The target was a HigB family toxin from a bacterial type II toxin-antitoxin system. Its binding site combined a strand surface bearing exposed aromatic side chains with neighbouring loops and a lysine-rich helical surface.

Target sequence: MKVISKKPLKEFWLKNPETESQLKSWFKEVSKATWESPADIKQDYTKASILKGGRVVFNICGNRYRLIVEINFMRQWVFIRFIGTHKDYDKLDAQTI

The starting design, an 84-residue minibinder, met this site through helices 1 and 3: DDMFLEALIIMIDELEFIEDQVDEEYKKRIQRLKKILKSFKREYKAAEGNDEAMEEFEILIEILIELYAELMDMLEDEIYGDDD

Structure prediction before any mutation:
């Protein structure tokens, strides 16, 4: 899939160095993946939260951080919508950010 | 709301982020692609409401995304760093 873009991940791990390894691994896995449905994502990321409209919430560094993406399965595009602490995540609406 | 327009905006933003982090040869390629994307974004927005033009622009945007992805893959080690 095409992750659009890697910039938000790099900006985040520069400020939160403990996330660098897992965010790089996540990017490599998603870039190689050909997910055709939310079920494919759950098979690879069993703790991911599947939302409506192609949105998915990933846990990074256990439960400390959240990564929200929006996926177009037909085009194989992945948009990064949010990366932050679980505390910041609790303040937003994951379905509309 | 328009995923194609969003993709263009995000790609331009990333190209601006990385252009000063690479060798001069790659900087020129990044700047050229950035100019193409910015010009295309203006034309894409102007074509709103013209269904035939929009269909052609959507095909071209997908080609531009592929060129962008190829450039990012070539530069990954220099910009986003690898361990070891």
């Amino acid at each position: 899939m095409k992750v659009i873009s890697k910039k938000p991940l790099k900006e985040f791990w520069l400020k939160n160095p403990e996330t660098e390894s897992q965010l790089k691994s996540w990017f490599k896995e998603v870039s190689k993946a050909t997910w055709e449905s939310p079920a494919d994502i759950k098979q690879d990321y069993t703790k991911a939260s599947i939302l409506k409209g192609g949105r998915v919430v990933f846990n990074i560094c256990g439960n400390r951080y959240r990564l929200i993406v929006e996926i177009n399965f037909m085009r194989q595009w992945v948009f990064i919508r949010f990366i932050g602490t679980h505390k910041d995540y609790d303040k937003l609406d994951a379905q509309t950010i | 709301d328009d995923m194609f327009l969003e993709a263009l905006i995000i790609m331009i933003d990333e190209l601006e982020f990385i252009e000063d982090q690479v060798d001069e040869e790659y900087k020129k390629r990044i700047q050229r692609l950035k100019k193409i994307l910015k010009s295309f974004k203006r034309e894409y927005k102007a074509a709103e409401g013209n269904d035939e033009a929009m269909e052609e622009f959507e095909i071209l945007i997908e080609i531009l995304i592929e060129l962008y992805a190829e450039l990012m893959d070539m530069l990954e080690d220099e910009i986003y760093g690898d361990d070891d």

All structures and binding effects described here were predicted computationally rather than measured. Each round modified the best design so far, termed the template, and was compared with it.

## Round 1

Phe4→Tyr/Met11→Lys/Ile65→Ala ranked far worse and gave no reliable complex. Binder Phe4 and Ile65 had both rested against target Trp77, while Met11 grazed target Ile4. Thinning this hydrophobic cover and adding polar groups may have been jointly responsible.

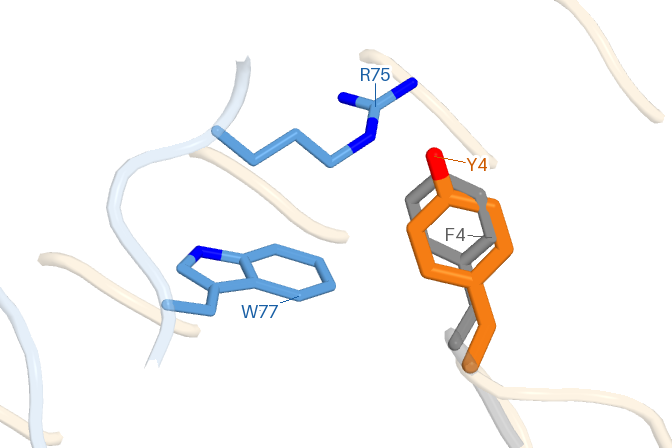
Phe4→Tyr, overlaid on the template pose near target Arg75 and Trp77, with the old side chain gray, the new orange and target residues blue. Dashes in these pictures mark polar contacts in a single prediction; the text counts only contacts that most of the models share.

## Round 2

Asp13→Ser reduced predicted binding. The aspartate had packed against target Lys7 and formed a salt bridge with it, whereas serine offered only a hydrogen bond, apparently a poor substitute for the charge pair.

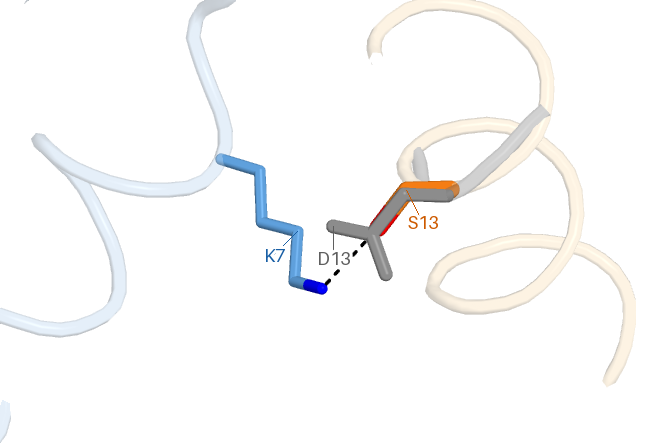
Asp13→Ser beside target Lys7.

## Round 3

Glu6→Ile/Phe17→Met/Tyr80→Trp was predicted to be severely damaging. It removed a salt bridge to target Arg81 and replaced two rings that lay against the target helix around Lys10. The binder could not be placed with confidence, and the three effects were inseparable.

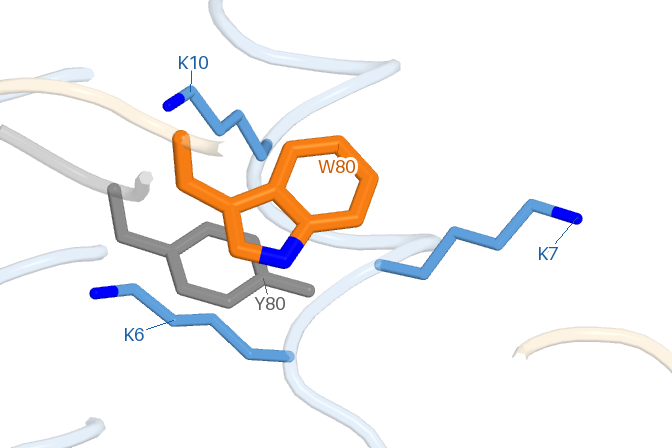
Tyr80→Trp with target Lys6, Lys7 and Lys10.

## Round 4

With Met3→Asn/Phe4→Val/Glu76→Met, predicted binding was greatly reduced, and no dependable pose emerged. Binder Met3 and Phe4 had together covered target Asn72, Arg75, Trp77 and Phe79, which the smaller replacements probably did less well. Methionine also could not preserve the salt bridge from position 76 to target Lys6.

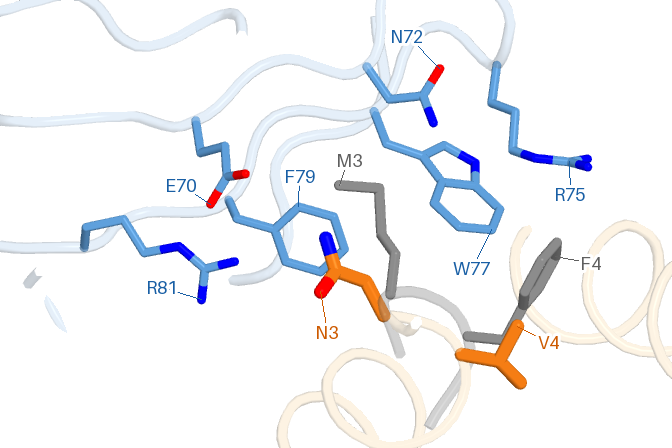
Met3→Asn/Phe4→Val overlaid on the template pose, near target Asn72, Arg75, Trp77 and Phe79.

## Round 5

Met3→Lys/Glu6→Asp/Gly81→Asn ranked worse. The new lysine paired with target Glu70 and still touched Phe79, but left Asn72 and Trp77 and sat near the like-charged Arg81, plausibly a net cost. Binder Asp6 kept the salt bridge to Arg81, position 81 remained peripheral, and binder Gln21 lost its hydrogen bond to target Lys10.

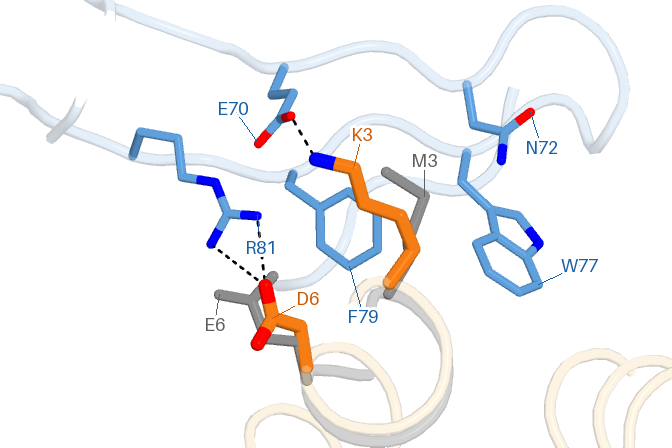
Met3→Lys/Glu6→Asp with target Glu70, Asn72, Trp77, Phe79 and Arg81.

## Round 6

Predicted binding was sharply reduced by Ile10→Leu/Glu14→Val/Met74→Glu, which left the binder's placement uncertain. Ile10 had contacted target Ile4, Ser5 and Phe79, and Glu14 target Ser5 and Lys7; Met74 had no consistent partner. Valine may have suited the polar surroundings of position 14 poorly, although its effect was not isolated.

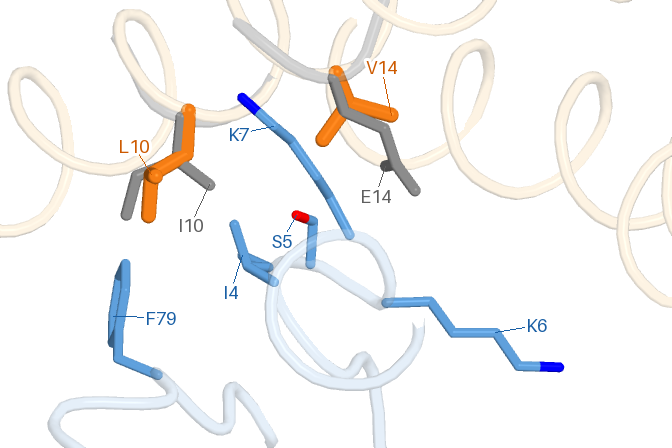
Ile10→Leu/Glu14→Val overlaid on the template pose, near target Ile4, Ser5, Lys6, Lys7 and Phe79.

## Round 7

Tyr68→His was predicted to be tolerated, ranking about level with the template, and was not retained. Tyrosine had only brushed target Ser5 and histidine found no stable contact, so little seemed to be at stake.

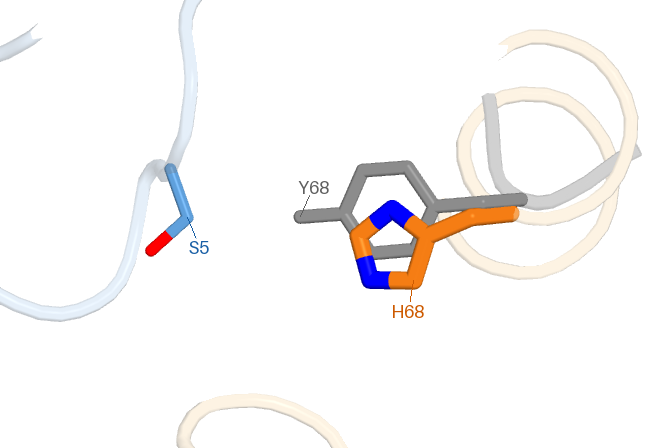
Tyr68→His near target Ser5.

## Round 8

Glu6→Gln/Glu62→Asp left predicted binding essentially unchanged, and the template stood. Gln6 held target Arg81 through a hydrogen bond in place of a salt bridge. The shorter Asp62 still paired with target Arg75 but withdrew from Trp77, where a new contact from binder Ile61 may have compensated.

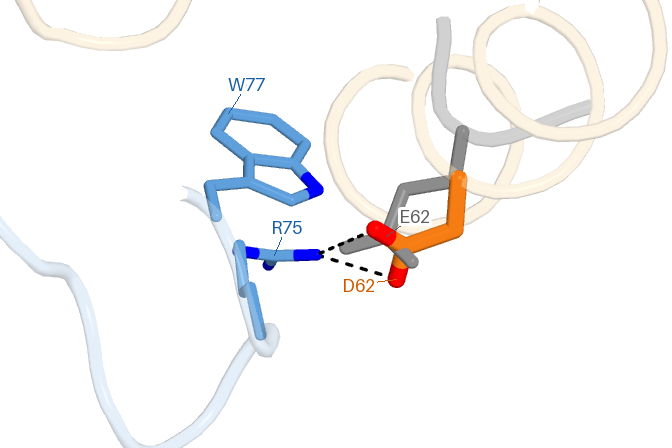
Glu62→Asp with target Arg75 and Trp77.

## Round 9

Glu14→Tyr/Glu76→Lys/Gly81→Pro ranked much worse, without a credible bound arrangement. Glu14 had lain against target Lys7 and Glu76 had paired with target Lys6, so removing one negative charge and reversing the other probably mismatched this basic surface. Proline may also have constrained the binder's terminal loop.

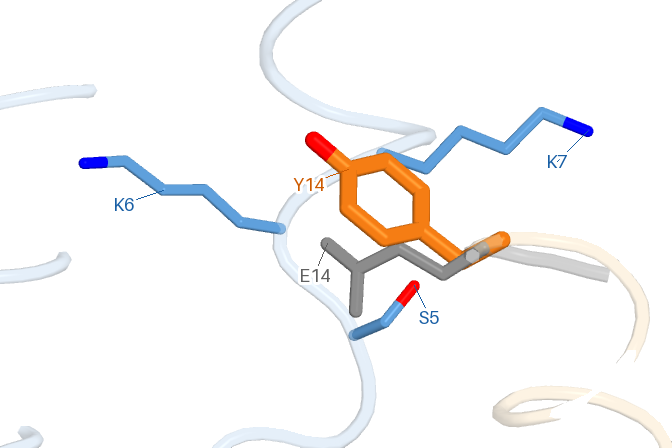
Glu14→Tyr overlaid on the template pose, near target Ser5, Lys6 and Lys7.

## Round 10

Phe17→Tyr/Glu66→Asn was predicted to be advantageous and became the template. Phe17 had touched target Lys7, Lys10 and Glu11, of which Tyr17 kept only Lys7, while position 66 exchanged its salt bridge to target Lys2 for a hydrogen bond. Binder Ile61 gained contact with target Trp77, but overall the contacts did not explain the improvement.

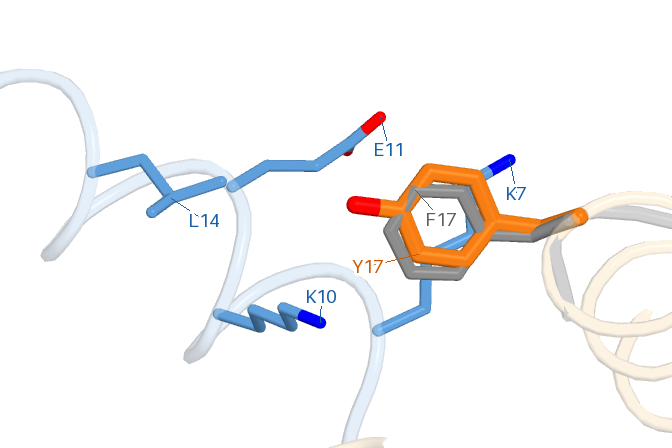
Phe17→Tyr with target Lys7, Lys10, Glu11 and Leu14.

## Round 11

Ile10→Tyr/Glu62→Asp strongly reduced predicted binding. Tyr10 maintained packing against target Ile4 and Phe79 and added a hydrogen bond to Arg81, while binder Asp62 again lost target Trp77. Because Asp62 had been tolerated in the round 8 pair, the bulky tyrosine was the likelier cause, despite its extra bond.

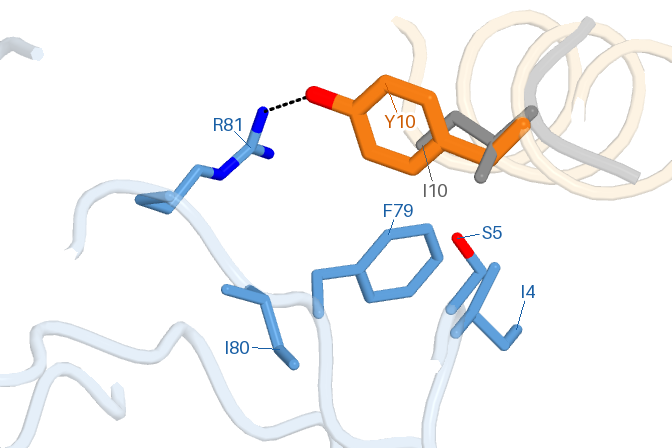
Ile10→Tyr with target Ile4, Ser5, Phe79 and Arg81.

## Round 12

The Tyr17→Met/Glu58→Tyr variant ranked far worse. Methionine preserved the contact with target Lys7, but position 58 gave up a salt bridge to target Arg75 for a glancing touch. Binder Glu14 also lost a hydrogen bond to the backbone of target Lys6; either loss could have contributed.

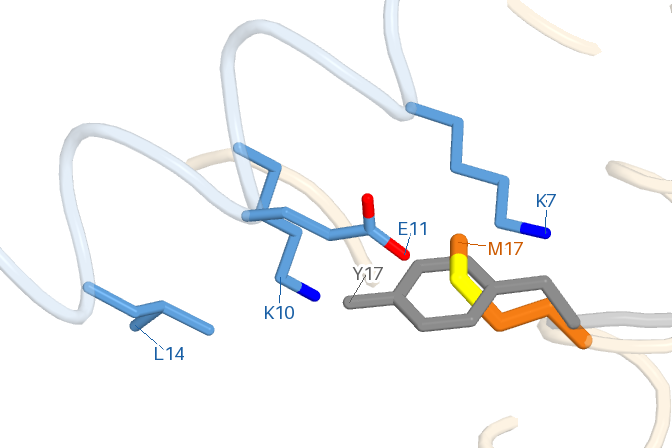
Tyr17→Met with target Lys7, Lys10, Glu11 and Leu14.

## Round 13

Glu14→Gln/Glu62→Asp was predicted to be highly damaging. Glu14 had hydrogen-bonded to the target backbone at both Lys6 and Lys7; glutamine kept the Lys7 bond and added one to Ser5, but released Lys6. Binder Asp62 behaved as before, suggesting that the carboxylate at 14 mattered. Such groups suit the exposed backbone amides at the start of a helix.

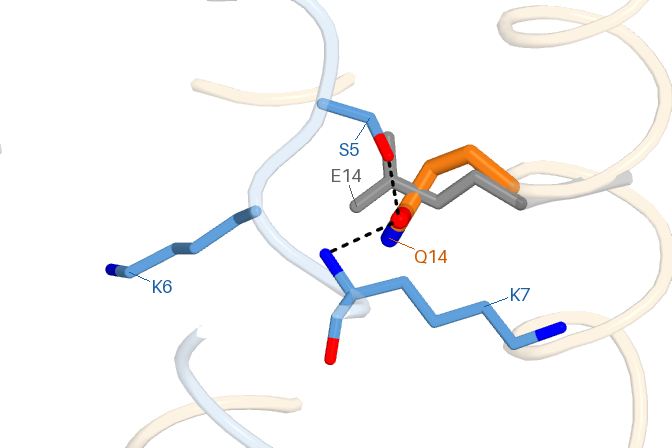
Glu14→Gln with target Ser5, Lys6 and Lys7.

## Round 14

Asp82→Ile improved predicted binding and was carried forward. In the binder's terminal loop, a salt bridge to target Lys28 gave way to packing against Lys24, Phe27 and Lys28. The aromatic ring and the lysines' hydrocarbon stems probably offered isoleucine a nonpolar seat. Binder Asp83 also gained a backbone hydrogen bond to Lys28, although binder Glu14 disengaged from target Lys7.

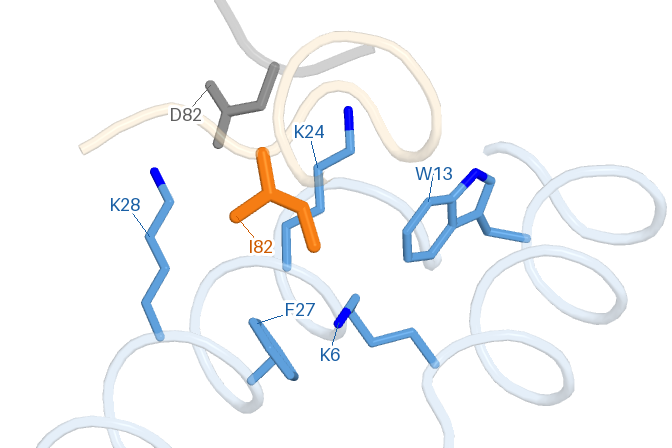
Asp82→Ile with target Lys24, Phe27 and Lys28.

## Round 15

Ala69→Ile/Glu76→Gln ranked better, and both changes entered the template. Ile69 stayed against target Lys2 with a larger nonpolar surface, as binder Ile65 lost that contact. Gln76 only skimmed target Lys6 and Phe27, where glutamate had packed. Fuller packing at 69 was a possible explanation, but neither change was tested alone.

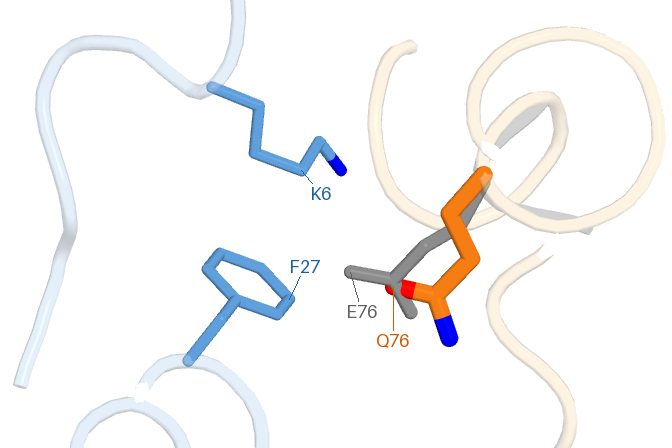
Glu76→Gln with target Lys6 and Phe27.

## Round 16

Met3→Pro/Ile10→Leu/Glu58→Arg was predicted to be advantageous and was adopted. Proline, often accommodated in a helix's first turn, retained target Trp77 and Phe79 while leaving Glu70 and Asn72. Leu10 kept target Ile4 and Phe79, and Arg58 forfeited the salt bridge to target Arg75. The benefit may have arisen indirectly, since binder Gln21, Glu62 and Tyr68 gained contacts with target Lys10, Arg75 and Ile4, respectively.

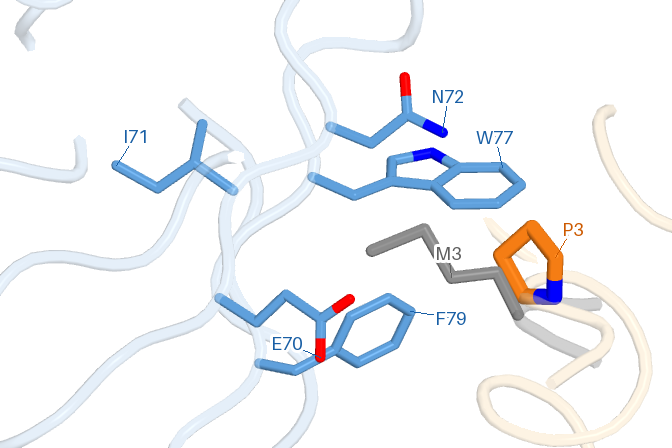
Met3→Pro with target Glu70, Asn72, Trp77 and Phe79.

## Round 17

After Ala7→Arg/Ile69→Glu/Gln76→Arg, predicted binding was much reduced and the pose unresolved. Ala7 had fitted against target Ile4 and Phe79, probably leaving little room for a long, charged side chain. The other changes replaced a nonpolar partner of target Lys2 and introduced positive charge near target Lys6.

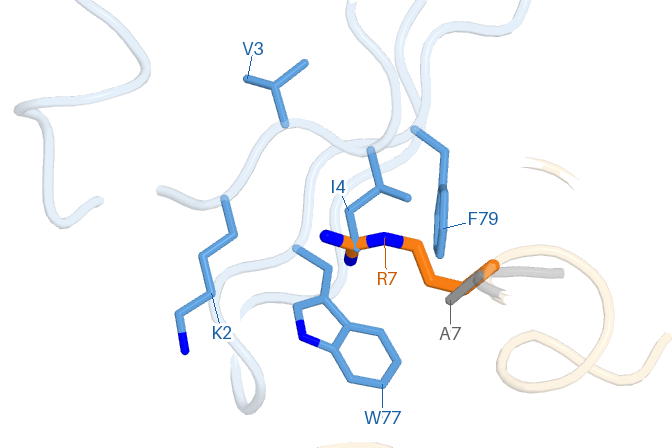
Ala7→Arg overlaid on the template pose, near target Lys2, Val3, Ile4, Trp77 and Phe79.

## Round 18

Tyr80→Ile alone ranked far worse. The ring had lain against target Lys6, Lys10 and Trp13, whereas isoleucine made no lasting contact. Backbone hydrogen bonds from binder Ile79 and Gly81 to target Lys10 and Lys24 also disappeared, suggesting that tyrosine had anchored the end of helix 3.

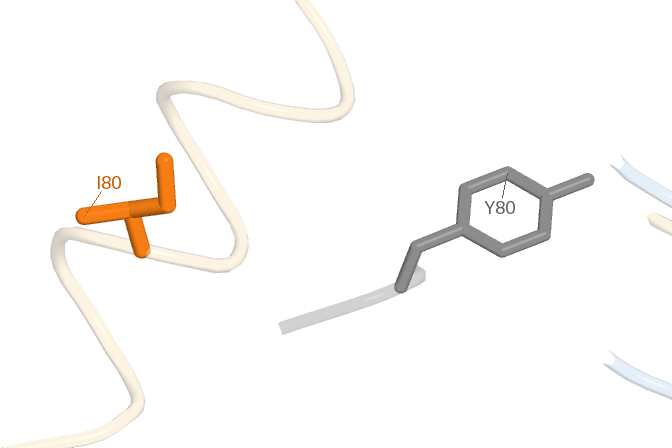
Tyr80→Ile, with the template binder overlaid on the new pose.

## The final design and the target's preferences

The round 16 design was the best overall and ranked far better than the start. It carried Met3→Pro/Ile10→Leu/Phe17→Tyr/Glu58→Arg/Glu66→Asn/Ala69→Ile/Glu76→Gln/Asp82→Ile, and its interface was predicted with confidence.

Final sequence: DDPFLEALILMIDELEYIEDQVDEEYKKRIQRLKKILKSFKREYKAAEGNDEAMEEFRILIEILINLYIELMDMLQDEIYGIDD

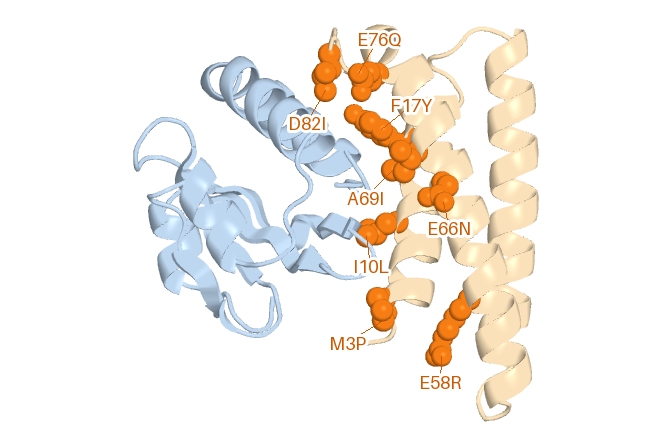
The final complex, with the target pale blue, the binder pale orange and side chains differing from the start as orange spheres.

The predictions favored nonpolar cover of target Ile4, Trp77 and Phe79 from binder positions 3, 4, 7, 10 and 65, apparently with a ring at 4, a small residue at 7 and an aliphatic one at 10. Around this core, they favored acidic side chains at binder positions 13 and 14, facing target Lys7 and the Lys6 backbone, with an acid at 62 for target Arg75 and an acid or amide at 6 for target Arg81. The target's lysines also served as packing surfaces, suiting binder tyrosines at 17 and 80 and isoleucines at 69 and 82.

Single changes gave the clearest support for binder Asp13, Tyr80 and Ile82. Combined changes argued, less directly, for avoiding polar residues at 3, bulk at 7 or 10, loss of the charge at 14 and positive charge at 76.